# A nanobody against a GNAT family acetyltransferase

Near the end of a helix on our target, a lysine offers a binder both a long, charged side chain and a backbone that can hydrogen bond. The target is a GNAT family acetyltransferase from Actinomycetaceae, and the binder is a nanobody.

Target sequence: MAIKIVNEASKVVVDGMNRLLPQLSSSATSMSEEDVARFLEQPSTTLFVYTPDDDPDNILGMLTLVVFEIPTGIRAWVEDVVVAEETRGQGAGRQLVDASVEYAHKIGAKTVDLTSRPTREAANRLYRRTGFEQRETNVYRYNC

Starting nanobody: EVQLVESGGGLVQAGGSLRLSCVASGILNDNRPMAWYRQPPGNERDWVATIYLRHLNYADSVKGRFTVSRDNAKNTLYLQMNSLEPEDTATYYCWDFRKQIWGQGTLVTVSS

Modelled complex:
């Protein structure tokens, strides 16, 4: 199994992302090749994918890392973590998270943040195992 | 943007200095994180330093001795290595985090 950073849109990437998107949101709409290309060109985003060594065209998981600078330093956020149902229990989530944290560390982020609903028990166990600590803080949302 | 070419390696006495260069065939800018890695003989490739925006990050083993920098006008990444030790002997590689590409490497040998 291998973790890779995706640099270019391709039919393989677009199809793989579109297979996984419904697991993140039941209302997710498919992305076109043009949508994926724009997404991948953003300086602040890095797409990590999980593929079998013997079938690198088979994207079985993905994670988006968002890295940006503010006056107090570089911040990193993990977003849209998803692993294909048929691959669960094989360590894909851990490998995706570990790779993203190492990347963030290497580029100078002091911390990596994420949010996870309390009901996502498997995800929350994964984050604790990979070294995340639950913070005592408020998360506020303004609906536009 | 397919090639990184390192240069500047060579034989140096312990305590000496070297400056490595990495020329990129693509455009470098501050939003492109770049790094130096090194591979000691018989060992795995180790991270050395990263430059991203105005921030520099270093492995503990090289802090205070090595400095990473870049000249975006020349599409060149640099590693200034001072107070070299025999343990710094390695092939040094330039790495582009976004493109996931390596250069061919440049050998640094530090003799006692």
């Amino acid at each position: 199994m291998a973790i890779k950073i995706v640099n270019e849109a391709s039919k393989v990437v677009v199809d793989g992302m579109n297979r996984l998107l419904p697991q993140l949101s039941s209302s997710a709409t498919s992305m076109s090749e043009e949508d994926v290309a724009r997404f991948l060109e953003q300086p602040s985003t890095t797409l990590f994918v999980y593929t079998p060594d013997d079938d690198p065209d088979n994207i079985l998981g993905m994670l988006t890392l968002v890295v940006f600078e503010i006056p107090t330093g570089i911040r990193a956020w993990v977003e849209d973590v998803v692993v294909a149902e048929e691959t669960r229990g094989q360590g894909a989530g851990r490998q995706l998270v570990d790779a993203s944290v190492e990347y963030a560390h290497k580029i100078g982020a002091k911390t990596v943040d994420l949010t996870s609903r309390p009901t996502r028990e498997a995800a929350n166990r994964l984050y604790r195992r990979t070294g995340f600590e639950q913070r005592e803080t408020n998360v506020y949302r303004y609906n536009c | 943007e397919v090639q990184l070419v390192e240069s500047g390696g060579g034989l140096v006495q312990a305590g000496g200095s070297l400056r490595l260069s990495c020329v990129a065939s693509g455009i470098l800018n501050d939003n492109r994180p770049m790094a130096w890695y090194r591979q000691p003989p018989g060992n795995e490739r180790d991270w050395v330093a990263t430059i991203y925006l105005r921030h520099l990050n270093y492995a503990d083993s090289v802090k205070g001795r090595f400095t990473v920098s870049r000249d975006n006008a020349k599409n060149t990444l640099y590693l200034q290595m001072n107070s070299l030790e025999p343990e710094d002997t390695a092939t040094y590689y330039c790495w582009d985090f976004r493109k996931q590409i390596w250069g061919q490497g440049t050998l640094v040998t530090v003799s006692s």

Residues are numbered sequentially along each chain, without an antibody numbering scheme. All structures here are computer models, and their effects on binding are predicted rather than measured.

That lysine is the target's Lys106, and the nanobody's Trp47, Thr50 and Phe97 start out against it. The nanobody's CDR2 loop stretches from this helix to the target strands carrying Glu69 and Ile74, while CDR3 reaches Asn7 and the backbone around Pro43. We compare each mutant with the parent, meaning the best design so far.

## The CDR3 and CDR2 loops

Is the predicted effect of K99H on affinity positive, negative, or null? Positive. In CDR3, Lys99 hydrogen bonds through its backbone to the target's Asn7, whereas histidine rests against that residue. Its neighbor Arg98 gains a hydrogen bond to Asn7, although the nanobody loses contacts around the target's His105 and Lys106. A compact ring may sit better here than a flexible, charged chain. K99H joins the parent.

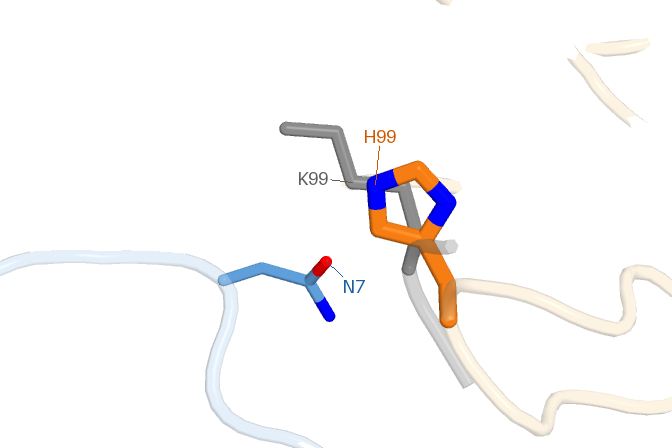
K99H beside the target's Asn7, with the old side chain gray, the new one orange and target residues blue. Dashes in these pictures mark polar contacts in a single prediction; the text goes by what most predictions agree on, which may be fewer bonds.

Will Y52D+L53I let the binder engage the target more strongly? No, less strongly, the model predicts. Tyr52 in CDR2 covers the target's Val67, Ile74 and Ile107, while aspartate only grazes Ile107. Leu53 touches the target's Glu69 and Ile74, but isoleucine finds no steady partner, and the nanobody's Arg54 loses its salt bridge to Glu69. A small, charged group is probably poor cover for a hydrophobic patch, though we cannot divide the blame between the edits.

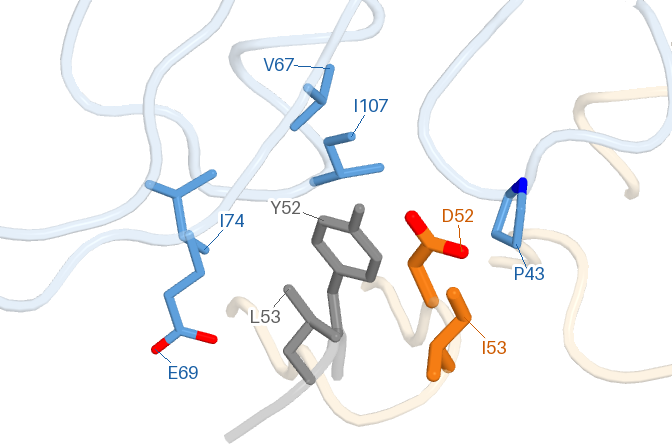
Y52D+L53I with the target's Val67, Glu69, Ile74 and Ile107.

Judge the F97M mutant: does predicted binding drop? No, it climbs. Phe97 in CDR3 lies against the target's Tyr103, Lys106 and Ile107, and methionine keeps Tyr103 and Lys106. The nanobody's Trp47 and Thr50 return to Lys106, and its His55 reaches the target's Gly73, though other contacts with Val67 and Thr46 go. Perhaps a flexible hydrophobic chain lets the surrounding residues settle better than a rigid ring does. We carry F97M forward.

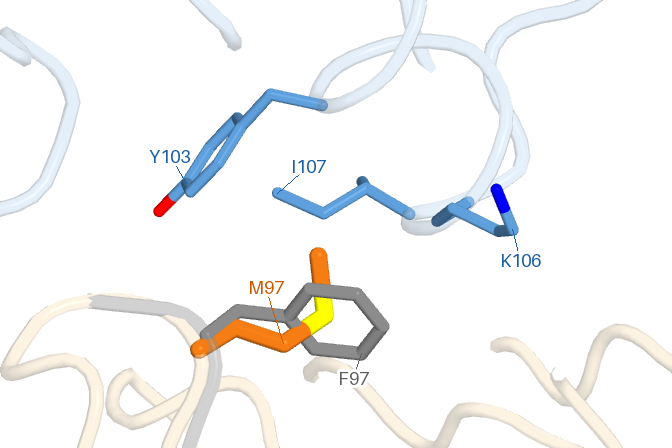
F97M beside the target's Tyr103, Lys106 and Ile107.

What is the expected effect of R54G: positive, negative, or null? About null. Arg54 in CDR2 forms a salt bridge with the target's Glu69 and a hydrogen bond to the backbone of Pro71, and glycine keeps neither. Why so little cost? Possibly these bonds barely repay the price of shedding water and immobilizing a long side chain. The parent keeps its arginine.

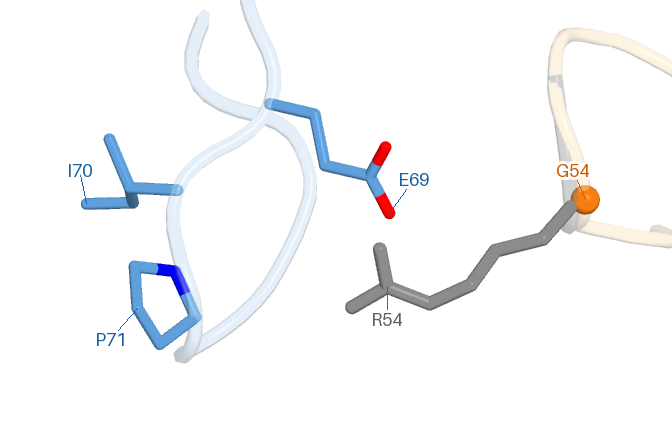
R54G near the target's Glu69, Ile70 and Pro71.

## Around the target's helix

Does P33V give a stronger predicted grip on the target? No, a weaker one. Proline and valine at this CDR1 position both touch the target's Ile107, and the mutant even adds a hydrogen bond from framework Tyr37 to the target's Lys106. The contacts do not explain the loss, though proline may help hold the loop in shape. Pro33 stays.

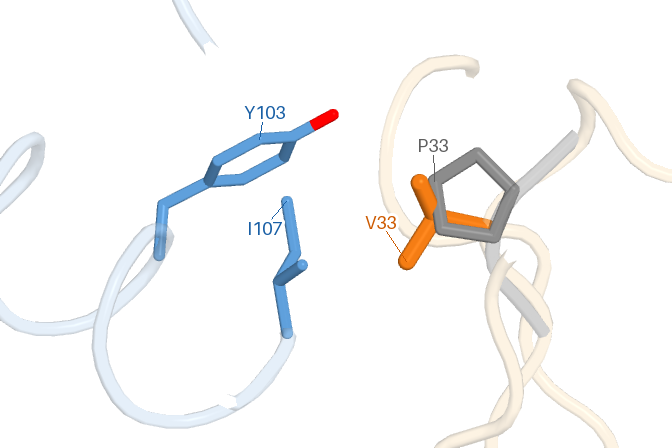
P33V beside the target's Tyr103 and Ile107.

Now judge N57F: does binding fall in the model? Yes, it falls a long way. Asn57 in CDR2 hydrogen bonds to the backbone of the target's His105 and Lys106 and touches Gly108. Phenylalanine keeps only Gly108, and the nanobody's Trp47 and Thr50 stop nestling against Lys106. The end of a helix exposes carbonyl groups that an amide can satisfy and a phenyl ring cannot, which likely accounts for the damage. We keep Asn57.

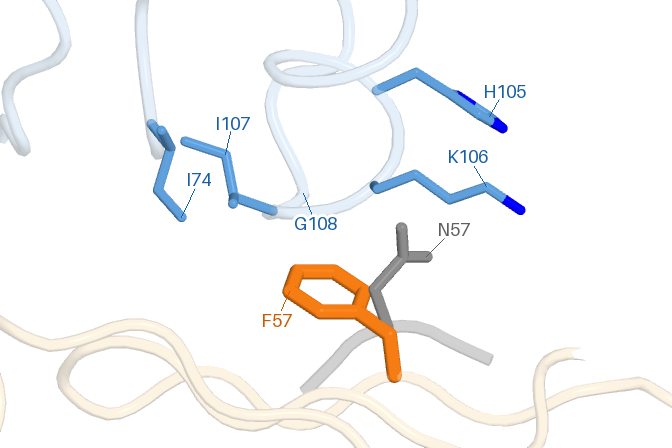
N57F with the target's His105, Lys106, Ile107 and Gly108.

## Loops and strands beside the helix

Is R98L predicted to be positive, negative, or null for affinity? Strongly negative. Arg98 in CDR3 hydrogen bonds to the target's Asn7 and to the backbone of Leu40, Pro43 and Thr45. Leucine preserves the bond its own backbone makes to Asn7 and touches the target's Tyr103, but the rest is gone. Arginine can donate hydrogen bonds in several directions at once, and hydrophobic contact appears to be no substitute here. Arg98 remains.

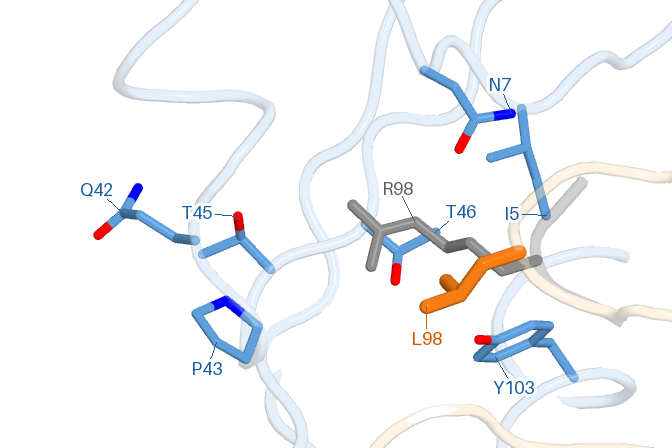
R98L among the target's Asn7, Pro43, Thr45 and Tyr103.

Should we expect R54F to bind more strongly? No, less strongly. Arginine's bonds to the target's Glu69 and Pro71 give way to a faint brush between phenylalanine and Glu69. Recall that glycine gave up the same bonds with little predicted effect. The likelier problem is therefore the ring itself, bulky and nonpolar beside a carboxylate. The parent is unchanged.

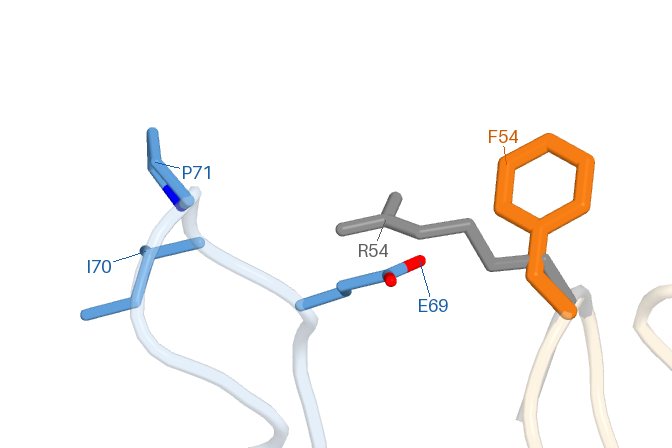
R54F near the target's Glu69, Ile70 and Pro71.

Consider H99W: does computed binding drop? No, it holds steady. His99 in CDR3 leans on the target's Asn7, and tryptophan extends that contact to Glu8. Either ring seems adequate, with no evident return on the extra surface, so histidine stays.

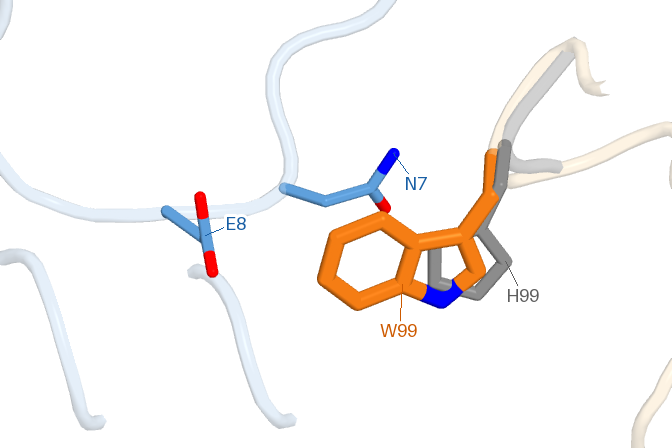
H99W beside the target's Asn7 and Glu8.

## CDR2 across the helix and strands

Which way does T50E move predicted affinity, if at all? Far downward. Thr50 in CDR2 sits against the target's Lys106 and hydrogen bonds to its backbone. Glutamate loses that bond and hardly reaches the lysine, while the nanobody's Trp47 leaves Lys106 and its His55 loses a hydrogen bond to the target's Glu69. Opposite charges look attractive on paper, but this spot seems to need a short hydrogen bond donor, which a carboxylate is not. Thr50 is retained.

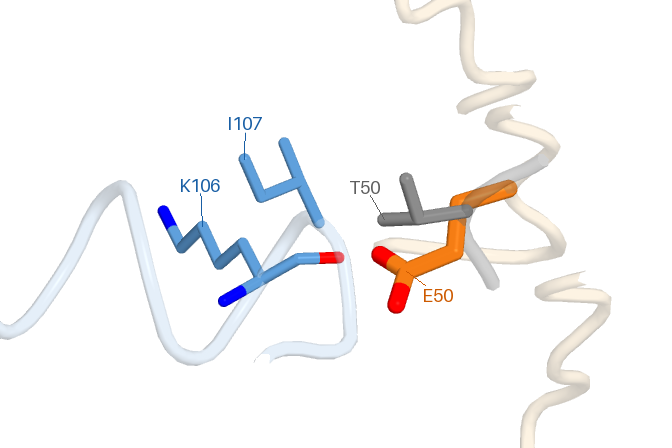
T50E beside the target's Lys106 and Ile107.

Will L28I+H55Y strengthen binding in the model? Yes, it will. Neither leucine nor isoleucine at CDR1 position 28 steadily touches the target. In CDR2, Tyr55 does what histidine did, hydrogen bonding to the target's Glu69 and lying against Glu69, Gly73 and Ile74. Elsewhere, the nanobody's Tyr37 bonds to Lys106 and its Thr50 reaches Ile107. The larger ring may fill the space better, but we cannot credit either edit alone. Both enter the parent.

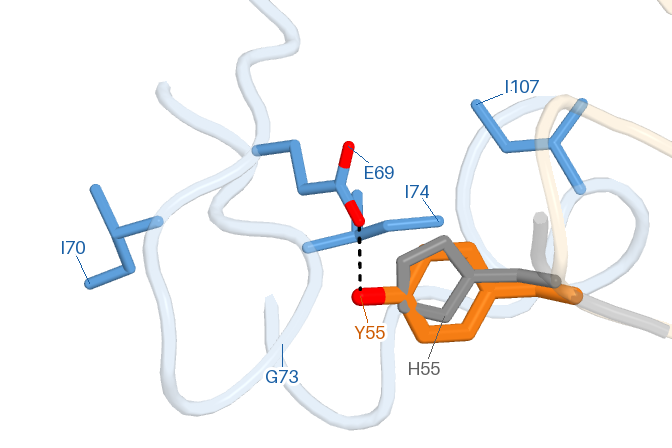
H55Y with the target's Glu69, Gly73 and Ile74.

## The edges of the site

How about Q100E: does predicted binding slip? No, it stays about level. Glutamine and glutamate at this CDR3 position both touch the target's Ile5 and hydrogen bond to its backbone. Their similar shape apparently matters more than the added charge. The parent keeps Gln100.

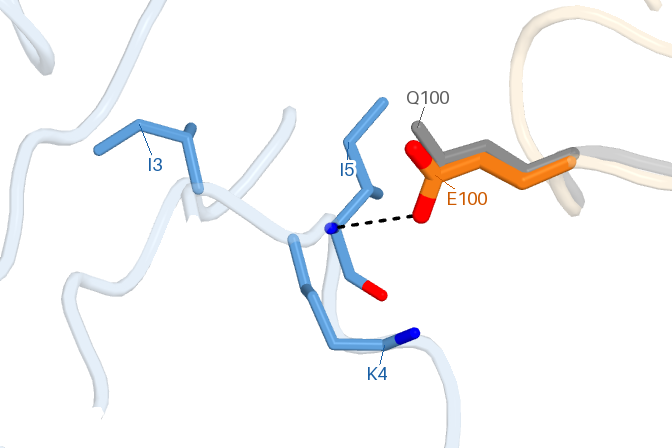
Q100E beside the target's Ile3, Lys4 and Ile5.

Is the modelled effect of N31Y positive, negative, or null? Essentially null. Asn31 in CDR1 rests on the target's Pro43, and tyrosine does the same. Aromatic rings often stack well on proline, but this one finds no additional partner and brings no clear benefit. Asn31 stays.

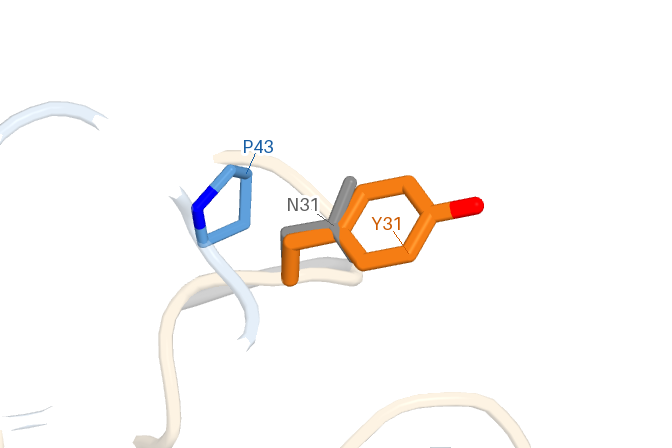
N31Y beside the target's Pro43.

## The helix end and the periphery

Is T50M+N57T expected to hold the target more tightly? No, far less tightly. Methionine keeps Thr50's contact with the target's Ile107 but loses Lys106, including the backbone hydrogen bond. Threonine at 57 makes no lasting contact where asparagine bonded to the backbone of His105 and Lys106. The nanobody's Tyr37 also releases Lys106. Either edit could be responsible, and the result fits the idea that the helix end needs well-placed donors. Neither is kept.

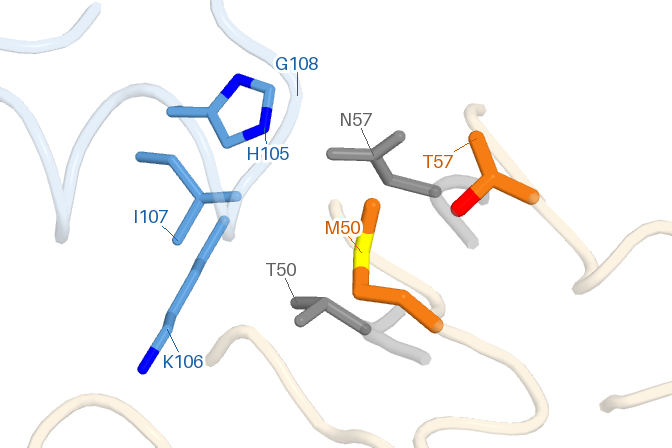
T50M+N57T with the target's His105, Lys106, Ile107 and Gly108.

Judge N31Y+Q100E together: does predicted binding drop? No, it is much the same. Like the residues they replace, Tyr31 touches the target's Pro43, and Glu100 touches Ile5 and bonds to its backbone. Edits that looked neutral separately show no hidden cooperation, and the parent stands.

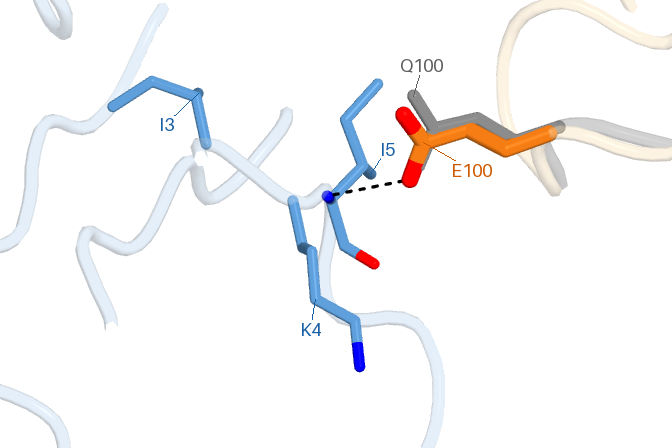
Q100E in the N31Y+Q100E mutant, beside the target's Ile3, Lys4 and Ile5.

And Y52N+N57S: is its predicted effect positive, negative, or null? Negative, by a wide margin. Asn52 still touches the target's Ile107 and gains a hydrogen bond to its backbone, but gives up tyrosine's cover of Val67 and Ile74. Ser57 only skims the helix end, apparently too short to make asparagine's bonds to His105 and Lys106. Both losses plausibly contribute, and neither edit is adopted.

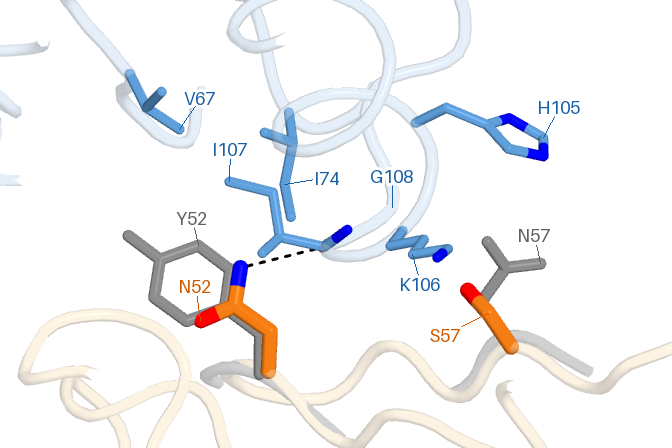
Y52N+N57S with the target's Val67, Ile74, His105, Lys106 and Ile107.

## What this target wants

The best design carries L28I+H55Y+F97M+K99H. It is predicted to bind far better than the starting nanobody, with moderate confidence in the modelled interface.

Final nanobody: EVQLVESGGGLVQAGGSLRLSCVASGIINDNRPMAWYRQPPGNERDWVATIYLRYLNYADSVKGRFTVSRDNAKNTLYLQMNSLEPEDTATYYCWDMRHQIWGQGTLVTVSS

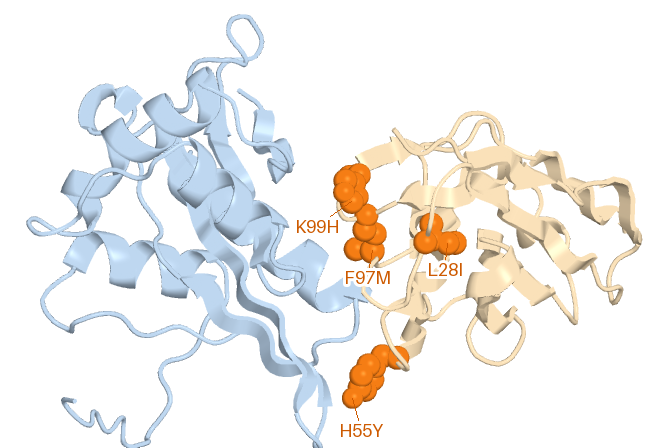
The final complex, with the target pale blue, the nanobody pale orange and side chains that differ from the start as orange spheres.

Above all, the predictions favor side chains that hydrogen bond to the target's backbone. The nanobody's Thr50 and Asn57 serve the helix end at His105 and Lys106, while its Arg98 reaches into the stretch from Leu40 to Thr45. Every mutant altering one of these positions is predicted to bind far worse, so avoid a long acidic chain at 50 and hydrophobic replacements at 57 or 98.

Around those anchors, the models favor a flexible methionine at 97 against the target's Tyr103, proline at 33 against Ile107, and a ring at 99 beside Asn7. Tyr52 over the target's Val67, Ile74 and Ile107 looks preferable to a small polar residue, and Tyr55 looks well suited to Glu69 and Ile74, although both were changed only alongside other edits.

Positions 31 and 100 tolerate the replacements tried. Position 54 can do without its salt bridge to the target's Glu69, but the predictions argue against putting a bulky nonpolar ring there.